The target is an ArnR1-like winged helix-turn-helix domain-containing protein from Nitrososphaeria.

Target sequence: MDKRNRFEIVADILTVLEREGAMYKTQIANKCNLDTRMLGRYIDMLLDARLITHDPDQPRAFIITDEGRRYLILYRRIKQMLSDYEFNLH

Starting binder, a nanobody numbered sequentially along its chain: QVQLQESGGGLVQAGGSLRLSCAASGNILFIAIMGWYRQAPGKERELVASIFFDGRTGYADSVKGRFTISRDNAKNTVYLQMNSLKPEDTAVYYCAALTFEGVDSGRPRSDAYDYWGQGTQVTVSS

Modelled complex:
């Protein structure tokens, strides 16, 4: 219904990997309700940012990294903080 | 690491318009806020406009109604459309970015942003 922004999609992907462990691209697309073409772009961004990596035991599968877990915690904290009150930029 | 590249500055007559661009590259998933600051000679750097990761925007009172900040996510570029320019708008305009970590640390001082561009001169003649 609502179109998720980039950061919401990133957070969804990281959440699924944190919860489920190693997953193939098609499994991530299914769980996150993403077009597989769109997911490919997000996977590239997440690999480049080192938030995910290839599973050493299943090289076509992806796993969340420690940096990815830290990112997810930080993103959730900031999102909650901003939704609770207006930020003044002065 | 994030790199910011401004463009679009120049000389314009009062009442005129300019559009500034700031292209971001590198680890852009870590950026929570992008914004424009300006600094006139002998004055402190001041916030002009900001745009959050969720699309919310903010403006300094001195530019409200005249300036518009926007983002093209496909190009990772933030714009500042400056209309009805006044001589008082003459300054070096800097693009800046604040990471999620920077917001979380509670470091919003006048120069608290994590990354800065080199600046672009805007000169408004009478």
């Amino acid at each position: 219904m609502d179109k998720r922004n980039r950061f919401e999609i990133v957070a969804d992907i990281l959440t699924v990997l944190e919860r489920e462990g190693a997953m193939y691209k098609t499994q991530i697309a299914n769980k996150c309700n993403l077009d597989t073409r769109m997911l490919g772009r997000y996977i590239d961004m997440l690999l480049d940012a080192r938030l995910i990596t290839h599973d050493p035991d299943q090289p076509r599968a992806f796993i969340i990294t420690d940096e990815g877990r830290r990112y997810l915690i930080l993103y959730r904290r900031i999102k909650q903080m901003l939704s609770d009150y207006e930020f003044n930029l002065h | 690491q994030v790199q910011l590249q401004e463009s679009g500055g120049g000389l314009v007559q009062a009442g005129g318009s300019l559009r500034l661009s700031c292209a971001a590259s590198g680890n852009i998933l870590f950026i929570a806020i992008m914004g424009w600051y300006r600094q006139a000679p002998g004055k402190e750097r001041e916030l002009v406009a900001s745009i959050f990761f969720d699309g919310r925007t903010g403006y300094a009172d001195s530019v409200k109604g005249r300036f518009t900040i926007s983002r093209d996510n496909a190009k990772n570029t933030v714009y500042l459309q400056m209309n009805s320019l006044k001589p008082e708008d003459t300054a070096v305009y800097y693009c800046a970015a604040l990471t999620f970590e920077g917001v979380d640390s509670g470091r919003p001082r006048s120069d608290a942003y994590d990354y800065w561009g080199q600046g672009t001169q805007v000169t408004v003649s009478s």

Every structure and every shift in binding described here is a computed prediction, not a measurement.

## Variant 1: L29F/G58A/E101R

The L29F/G58A/E101R variant is predicted to bind far less well than the starting design, our first template (the best design so far). The binder's L29, in CDR1, normally rests against target residues V10, M45 and Y71, and its backbone hydrogen-bonds to Y71. Its G58 and E101 only graze the target. The variant yields no reliable model of the complex. A bulky ring at position 29 may fit poorly, but the three changes cannot be separated, and none is kept.

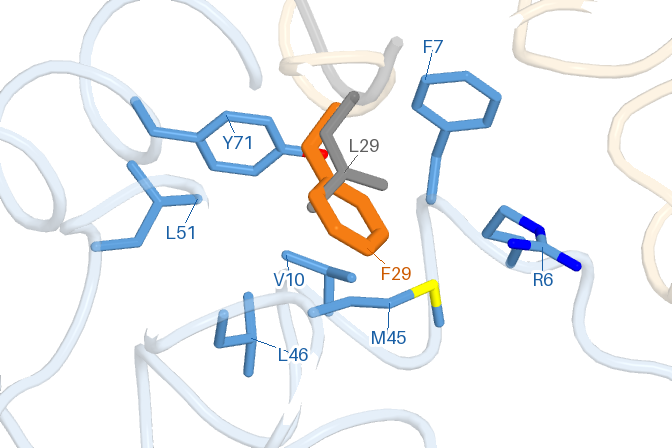
L29F beside target residues V10, M45 and Y71, with the old side chain in gray, the new one in orange and the target's residues in blue. Only one of the repeated predictions is pictured each time, with dashes for its possible hydrogen bonds; a bond that most other predictions lack is treated as absent in the text.

## Variant 2: F30G/F53I/R56Y

Making F30G/F53I/R56Y in the binder sharply weakens predicted binding. In the template, F30 lies against the target's A49, L51 and Y71, while F53 covers its F7, Y75, K79 and L82. The binder's R56 hydrogen-bonds to the backbone of target L82. Removing both phenyl rings and the arginine disturbs several footholds at once, which may be why no convincing binding mode emerges. The template stays.

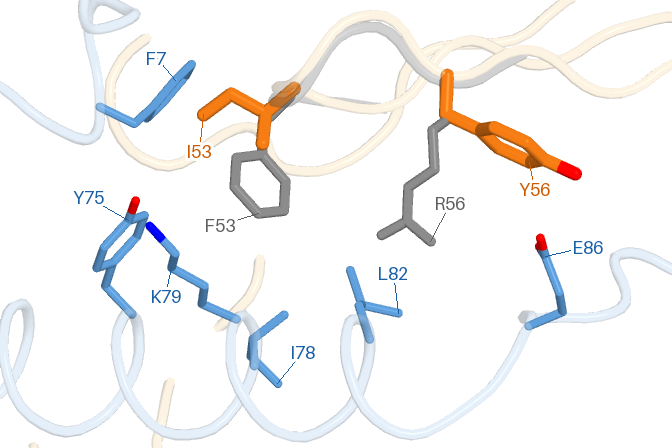
F53I and R56Y near target residues F7, Y75, K79 and L82, with the variant laid onto the earlier design's pose.

## Variant 3: F53I

Taken on its own, F53I appears to disfavor binding in the prediction. Isoleucine at this CDR2 position still meets the target's F7 and Y75, and its backbone gains a hydrogen bond to N5, but it no longer packs against K79 or L82. A short, branched side chain probably cannot span the patch as a ring does. The change is dropped, though its cost is smaller than that of the preceding trio.

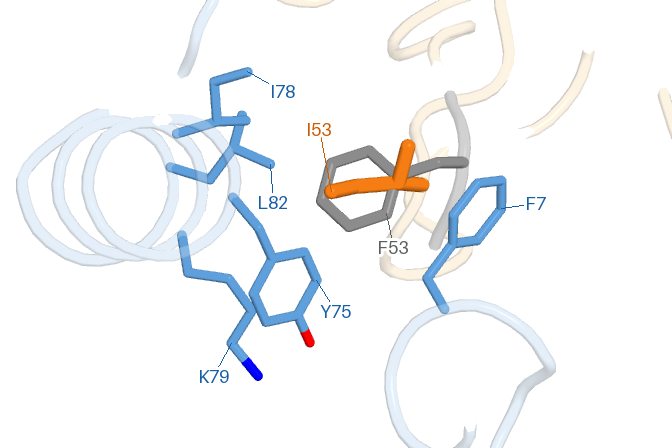
F53I among target residues F7, Y75, K79 and L82.

## Variant 4: F100N

F100N is worth a look, because it severely impairs predicted binding. The binder's F100, in CDR3, sits against a largely hydrophobic surface made of target residues F7, L74, Y75 and I78. With asparagine there, the complex cannot be modelled with confidence. A small polar amide would cover less of that surface and be costly to pull out of water, a plausible reason for the loss. Phenylalanine stays.

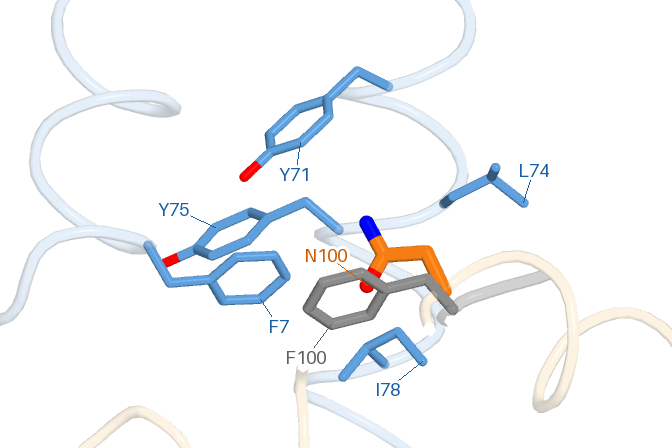
F100N facing target residues F7, L74, Y75 and I78.

## Variant 5: I28M/I31V/F52Y

With I28M/I31V/F52Y, predicted binding improves. In CDR1, position 28 brushes the target's R6 and F7 both before and after, and position 31 likewise stays in light contact with F7. In CDR2, F52 packs against target L82, F87 and L89, whereas Y52 only skims N88 and L89 in this model. These contacts do not explain the gain, and no single change can claim it. All three go into the new template.

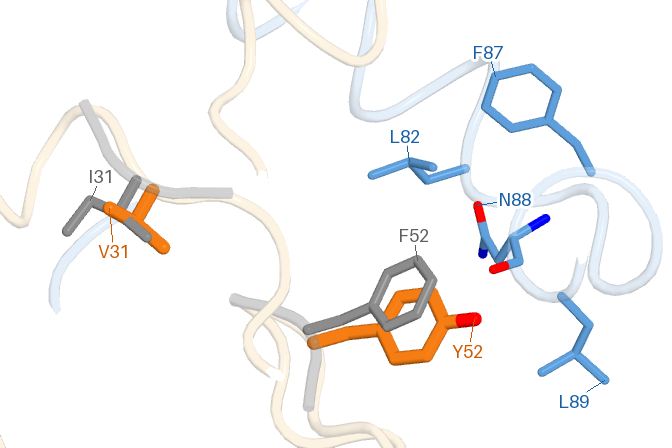
F52Y and I31V, shown with target residues L82, F87, N88 and L89.

## Variant 6: D104G

The D104G variant's predicted engagement with the target fades sharply. The binder's D104, in CDR3, forms a salt bridge with target R77 and leans on L74 and I78. Glycine gives up both the charge pairing and the packing, and may also make the loop floppier. Elsewhere, the binder's I33 and Y52 settle against target F87, but its L29 loses its packing on Y71. The aspartate seems to be a real anchor, and it is retained.

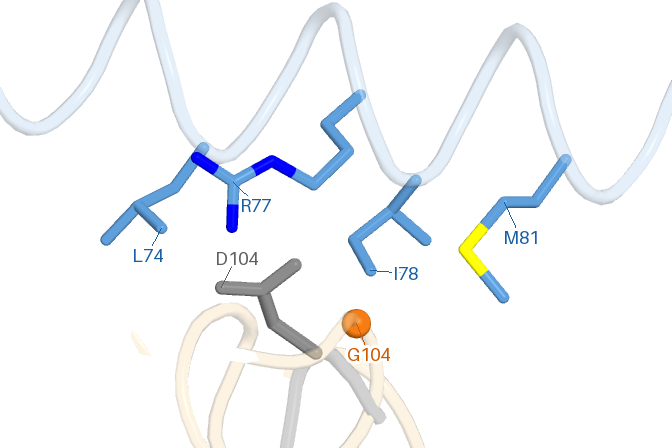
D104G next to target residues L74, R77 and I78.

## Variant 7: L29I

The L29I variant outperforms the template in predicted binding. Isoleucine keeps the leucine's contacts with target V10, M45 and Y71, including the backbone hydrogen bond to Y71, and also packs against R6 and F7. The two side chains are equally large and similarly greasy, so shape is the likely explanation: branching closer to the backbone appears to suit this site. L29I joins the template.

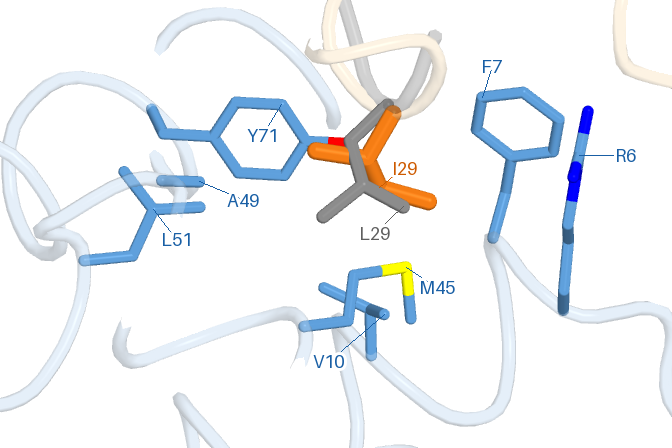
L29I surrounded by target residues R6, F7, V10, M45 and Y71.

## Variant 8: E101V

Swapping a charge for a hydrophobic group, E101V in the binder weakens predicted binding. The glutamate, in CDR3, hardly touches target L74, while valine packs against it. The binder's I33 also gains contact with target F87, and its Y52 hydrogen-bonds to that residue's backbone. These additions do not account for the decline, a reminder that more contact need not mean a better design. E101 stays.

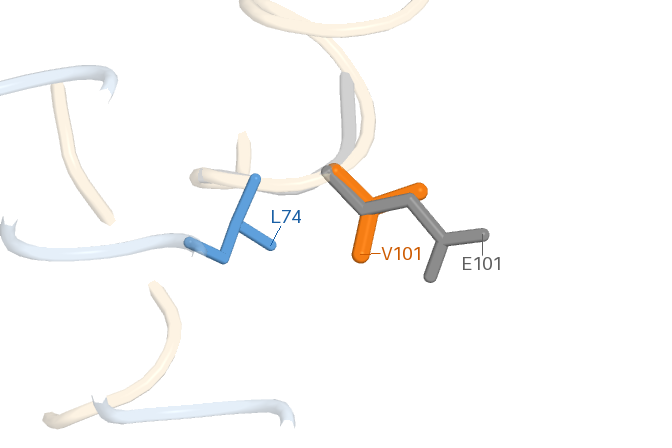
E101V beside target residue L74.

## Variant 9: N27G/F30I/R109K

Taken together, N27G/F30I/R109K appear to disfavor binding strongly in the prediction. In CDR1, glycine loses the contact N27 makes with target A49, and I30 holds only Y71, letting go of A49 and L51. In CDR3, lysine fails to keep R109's contact with target L89.

The binder's I29 also slips off target Y71, and new contacts, including a salt bridge from binder E101 to target R70, do not make up the difference. A loosened CDR1 is a reasonable suspect, though the changes are not tested separately. All are discarded.

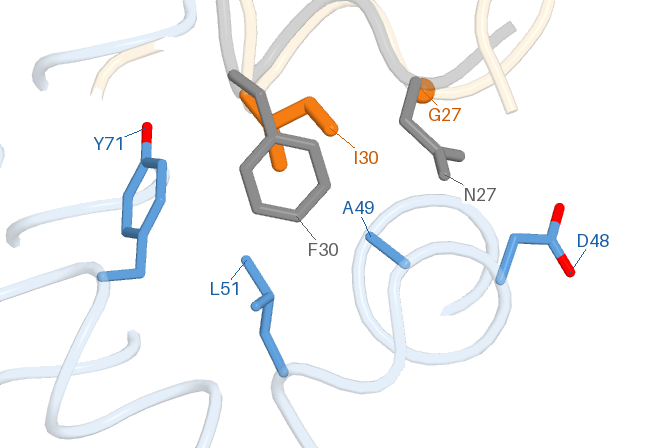
F30I and N27G near target residues A49, L51 and Y71.

## Variant 10: F100Y

F100Y is an informative case, because it greatly impairs predicted binding. Tyrosine keeps the ring that the binder's F100 presses against target F7, L74, Y75 and I78, adding only a hydroxyl, yet no dependable model of the complex results. The site may lack either room or a hydrogen-bond partner for that group. As with asparagine, polarity seems unwelcome here, and the template is unchanged.

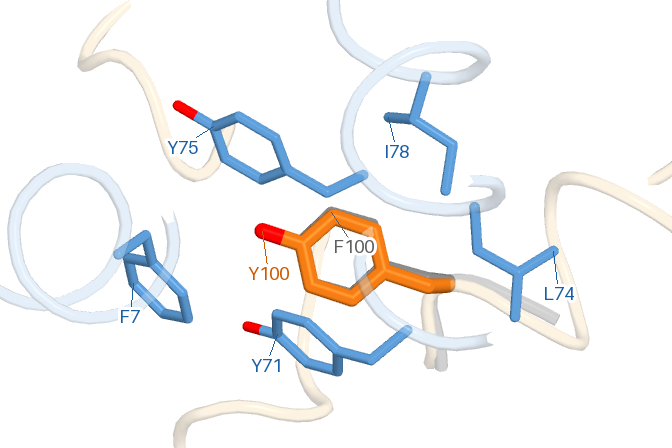
F100Y among target residues F7, Y71, L74, Y75 and I78.

## Variant 11: Y52D

As for Y52D, predicted binding is essentially unaffected. In the current template, the binder's Y52 packs against target L82 and F87, while aspartate merely grazes L82 and the binder's I29 loses its packing on Y71. However, the binder's D54 gains a salt bridge with target K79, albeit close to the like-charged E8, and the backbone of its F53 hydrogen-bonds to target N5. The gains and losses may roughly cancel. With no clear advantage, the template keeps tyrosine.

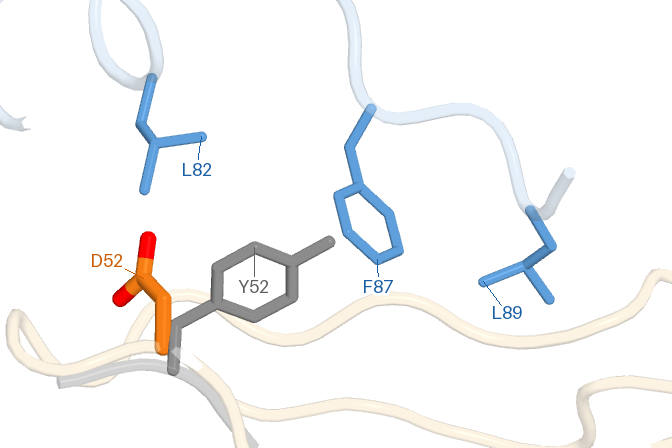
Y52D beside target residues L82, F87 and L89.

## Variant 12: S50T

The S50T variant's engagement with the target likely remains steady, according to the prediction. Neither serine nor threonine at this CDR2 position makes lasting contact with the target, so the extra methyl group presumably has little to gain or disturb. The change is not carried forward.

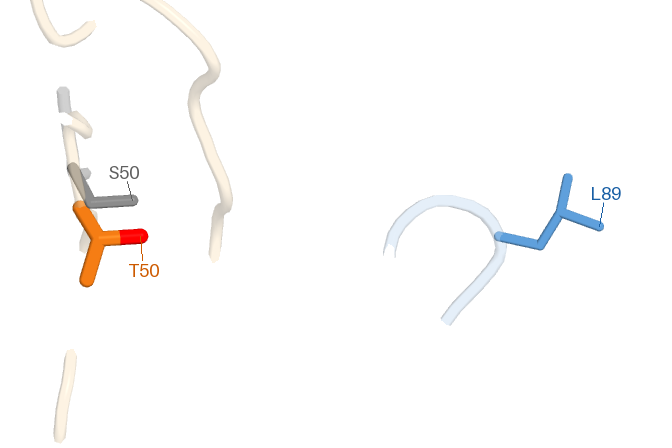
S50T, shown with target residue L89.

## Variant 13: F53W

The F53W variant is predicted to outperform the template. Tryptophan preserves the phenylalanine's packing against target F7, Y75, K79 and L82 and adds a hydrogen bond to Y75. Its indole offers a broader face and an NH donor, both of which could help. This agrees with the poorer showing of isoleucine: the patch seems to reward a large, flat side chain. F53W enters the template.

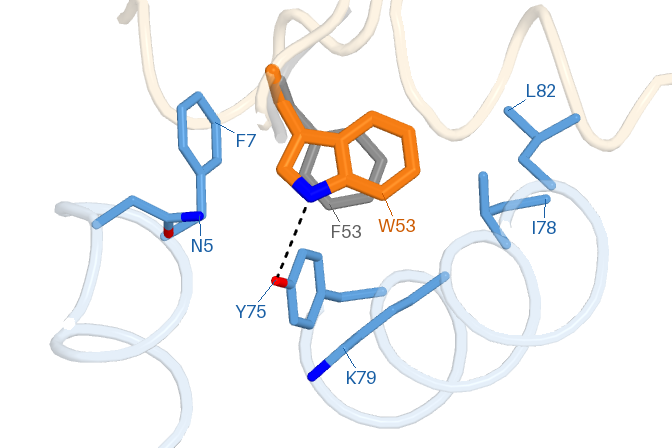
F53W against target residues F7, Y75, K79 and L82.

## Variant 14: F100M

Exchanging a ring for a flexible chain, F100M in the binder greatly weakens predicted binding. Methionine still reaches target F7, L74, Y75 and I78, and adds Y71. CDR1 rearranges, however: the binder's I29 loses its packing on target F7 and Y71, and its N27 leaves A49 to hydrogen-bond with D48 and the backbone of M45.

Hydrophobicity alone therefore seems insufficient. Together with the asparagine and tyrosine results, this suggests the site needs a side chain that is rigid, flat and nonpolar. F100 remains.

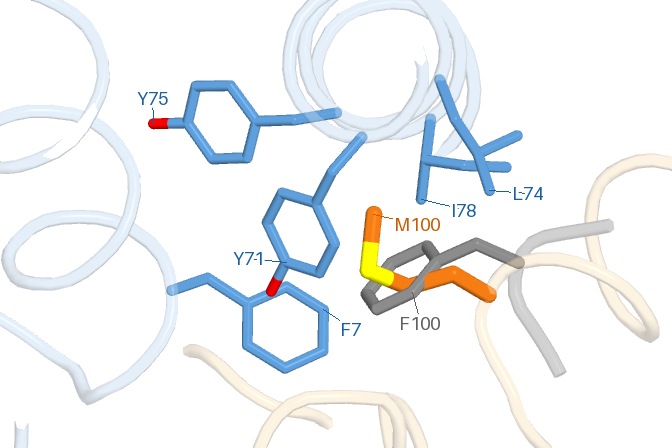
F100M facing target residues F7, Y71, L74, Y75 and I78.

## Variant 15: Y52A

By itself, Y52A appears to disfavor binding heavily in the prediction. Alanine only brushes target L82, against which tyrosine packs, and L89. The neighboring binder residue W53 loses its hydrogen bond to target Y75. Further off, the binder's N27 leaves target A49 and its D104 shifts its packing from I78 to R77, while its F100 picks up Y71.

Aspartate was tolerated here, so lost ring contact is unlikely to be the whole story. That variant had compensating polar contacts and still carried F53; Y52 may matter more once it has a tryptophan to support. Tyrosine stays.

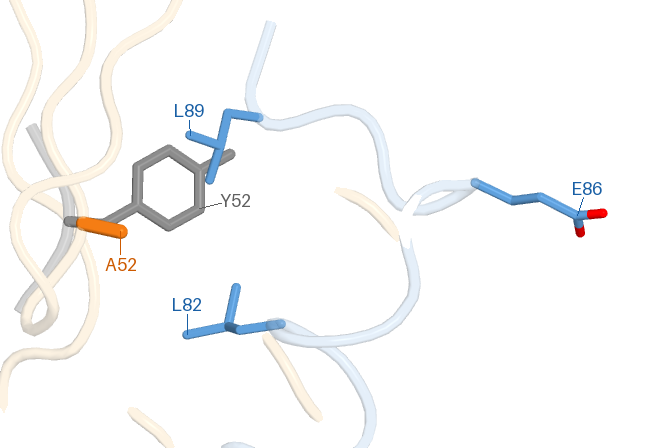
Y52A near target residues L82, E86 and L89.

## Variant 16: I29H/D54N/E101K

I29H/D54N/E101K merits attention, because it badly impairs predicted binding. The binder's I29 nestles among target R6, F7, V10, M45 and Y71, whereas its D54 and E101 only skim N5 and L74, respectively. No trustworthy complex is obtained for the variant. A polar ring could be a poor match for the site around position 29. But, like variant 1, this one pairs a ring there with a charge reversal at 101, so the cause stays open. The changes are rejected.

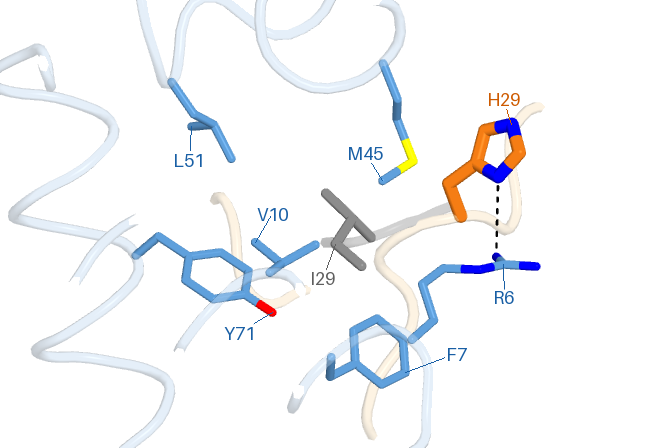
I29H among target residues R6, F7, V10, M45 and Y71.

## What this target wants

The best design overall is variant 13, which carries I28M/L29I/I31V/F52Y/F53W. It is predicted to bind far better than the starting nanobody, and its interface is modelled with confidence.

Final sequence: QVQLQESGGGLVQAGGSLRLSCAASGNMIFVAIMGWYRQAPGKERELVASIYWDGRTGYADSVKGRFTISRDNAKNTVYLQMNSLKPEDTAVYYCAALTFEGVDSGRPRSDAYDYWGQGTQVTVSS

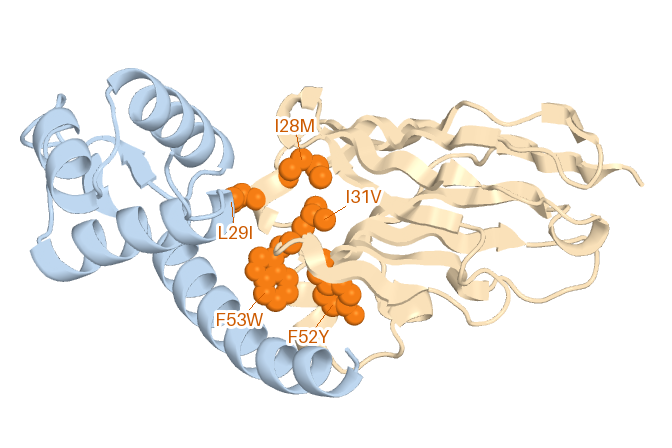
The whole final complex, with the target in pale blue, the binder in pale orange and the side chains that differ from the start as orange spheres.

The predictions favor a binder that covers the target's hydrophobic helical surface with well-matched shapes. In CDR1, that means isoleucine at 29, against target R6, F7, V10, M45 and Y71. The binder's F30, against A49, L51 and Y71, looks worth keeping, although it was only replaced alongside other residues.

In CDR2, the predictions prefer tryptophan at 53, spanning target F7, Y75, K79 and L82 and hydrogen-bonding to Y75, with tyrosine beside it at 52. In CDR3, they favor phenylalanine at 100, against target F7, L74, Y75 and I78, and aspartate at 104 to pair with R77. Hydrogen bonds from the binder's R56 to the target's L82 backbone, and from framework N76 to target R6, persist from the start, though neither was tested alone.

The predictions argue against shrinking binder position 53, cutting 52 back to alanine next to the tryptophan, or stripping the side chain from 104. They also discourage valine at 101 and the combinations that put a ring at 29 and a positive charge at 101. Position 100 looks the least forgiving, since even tyrosine and methionine are predicted to bind far more weakly than phenylalanine.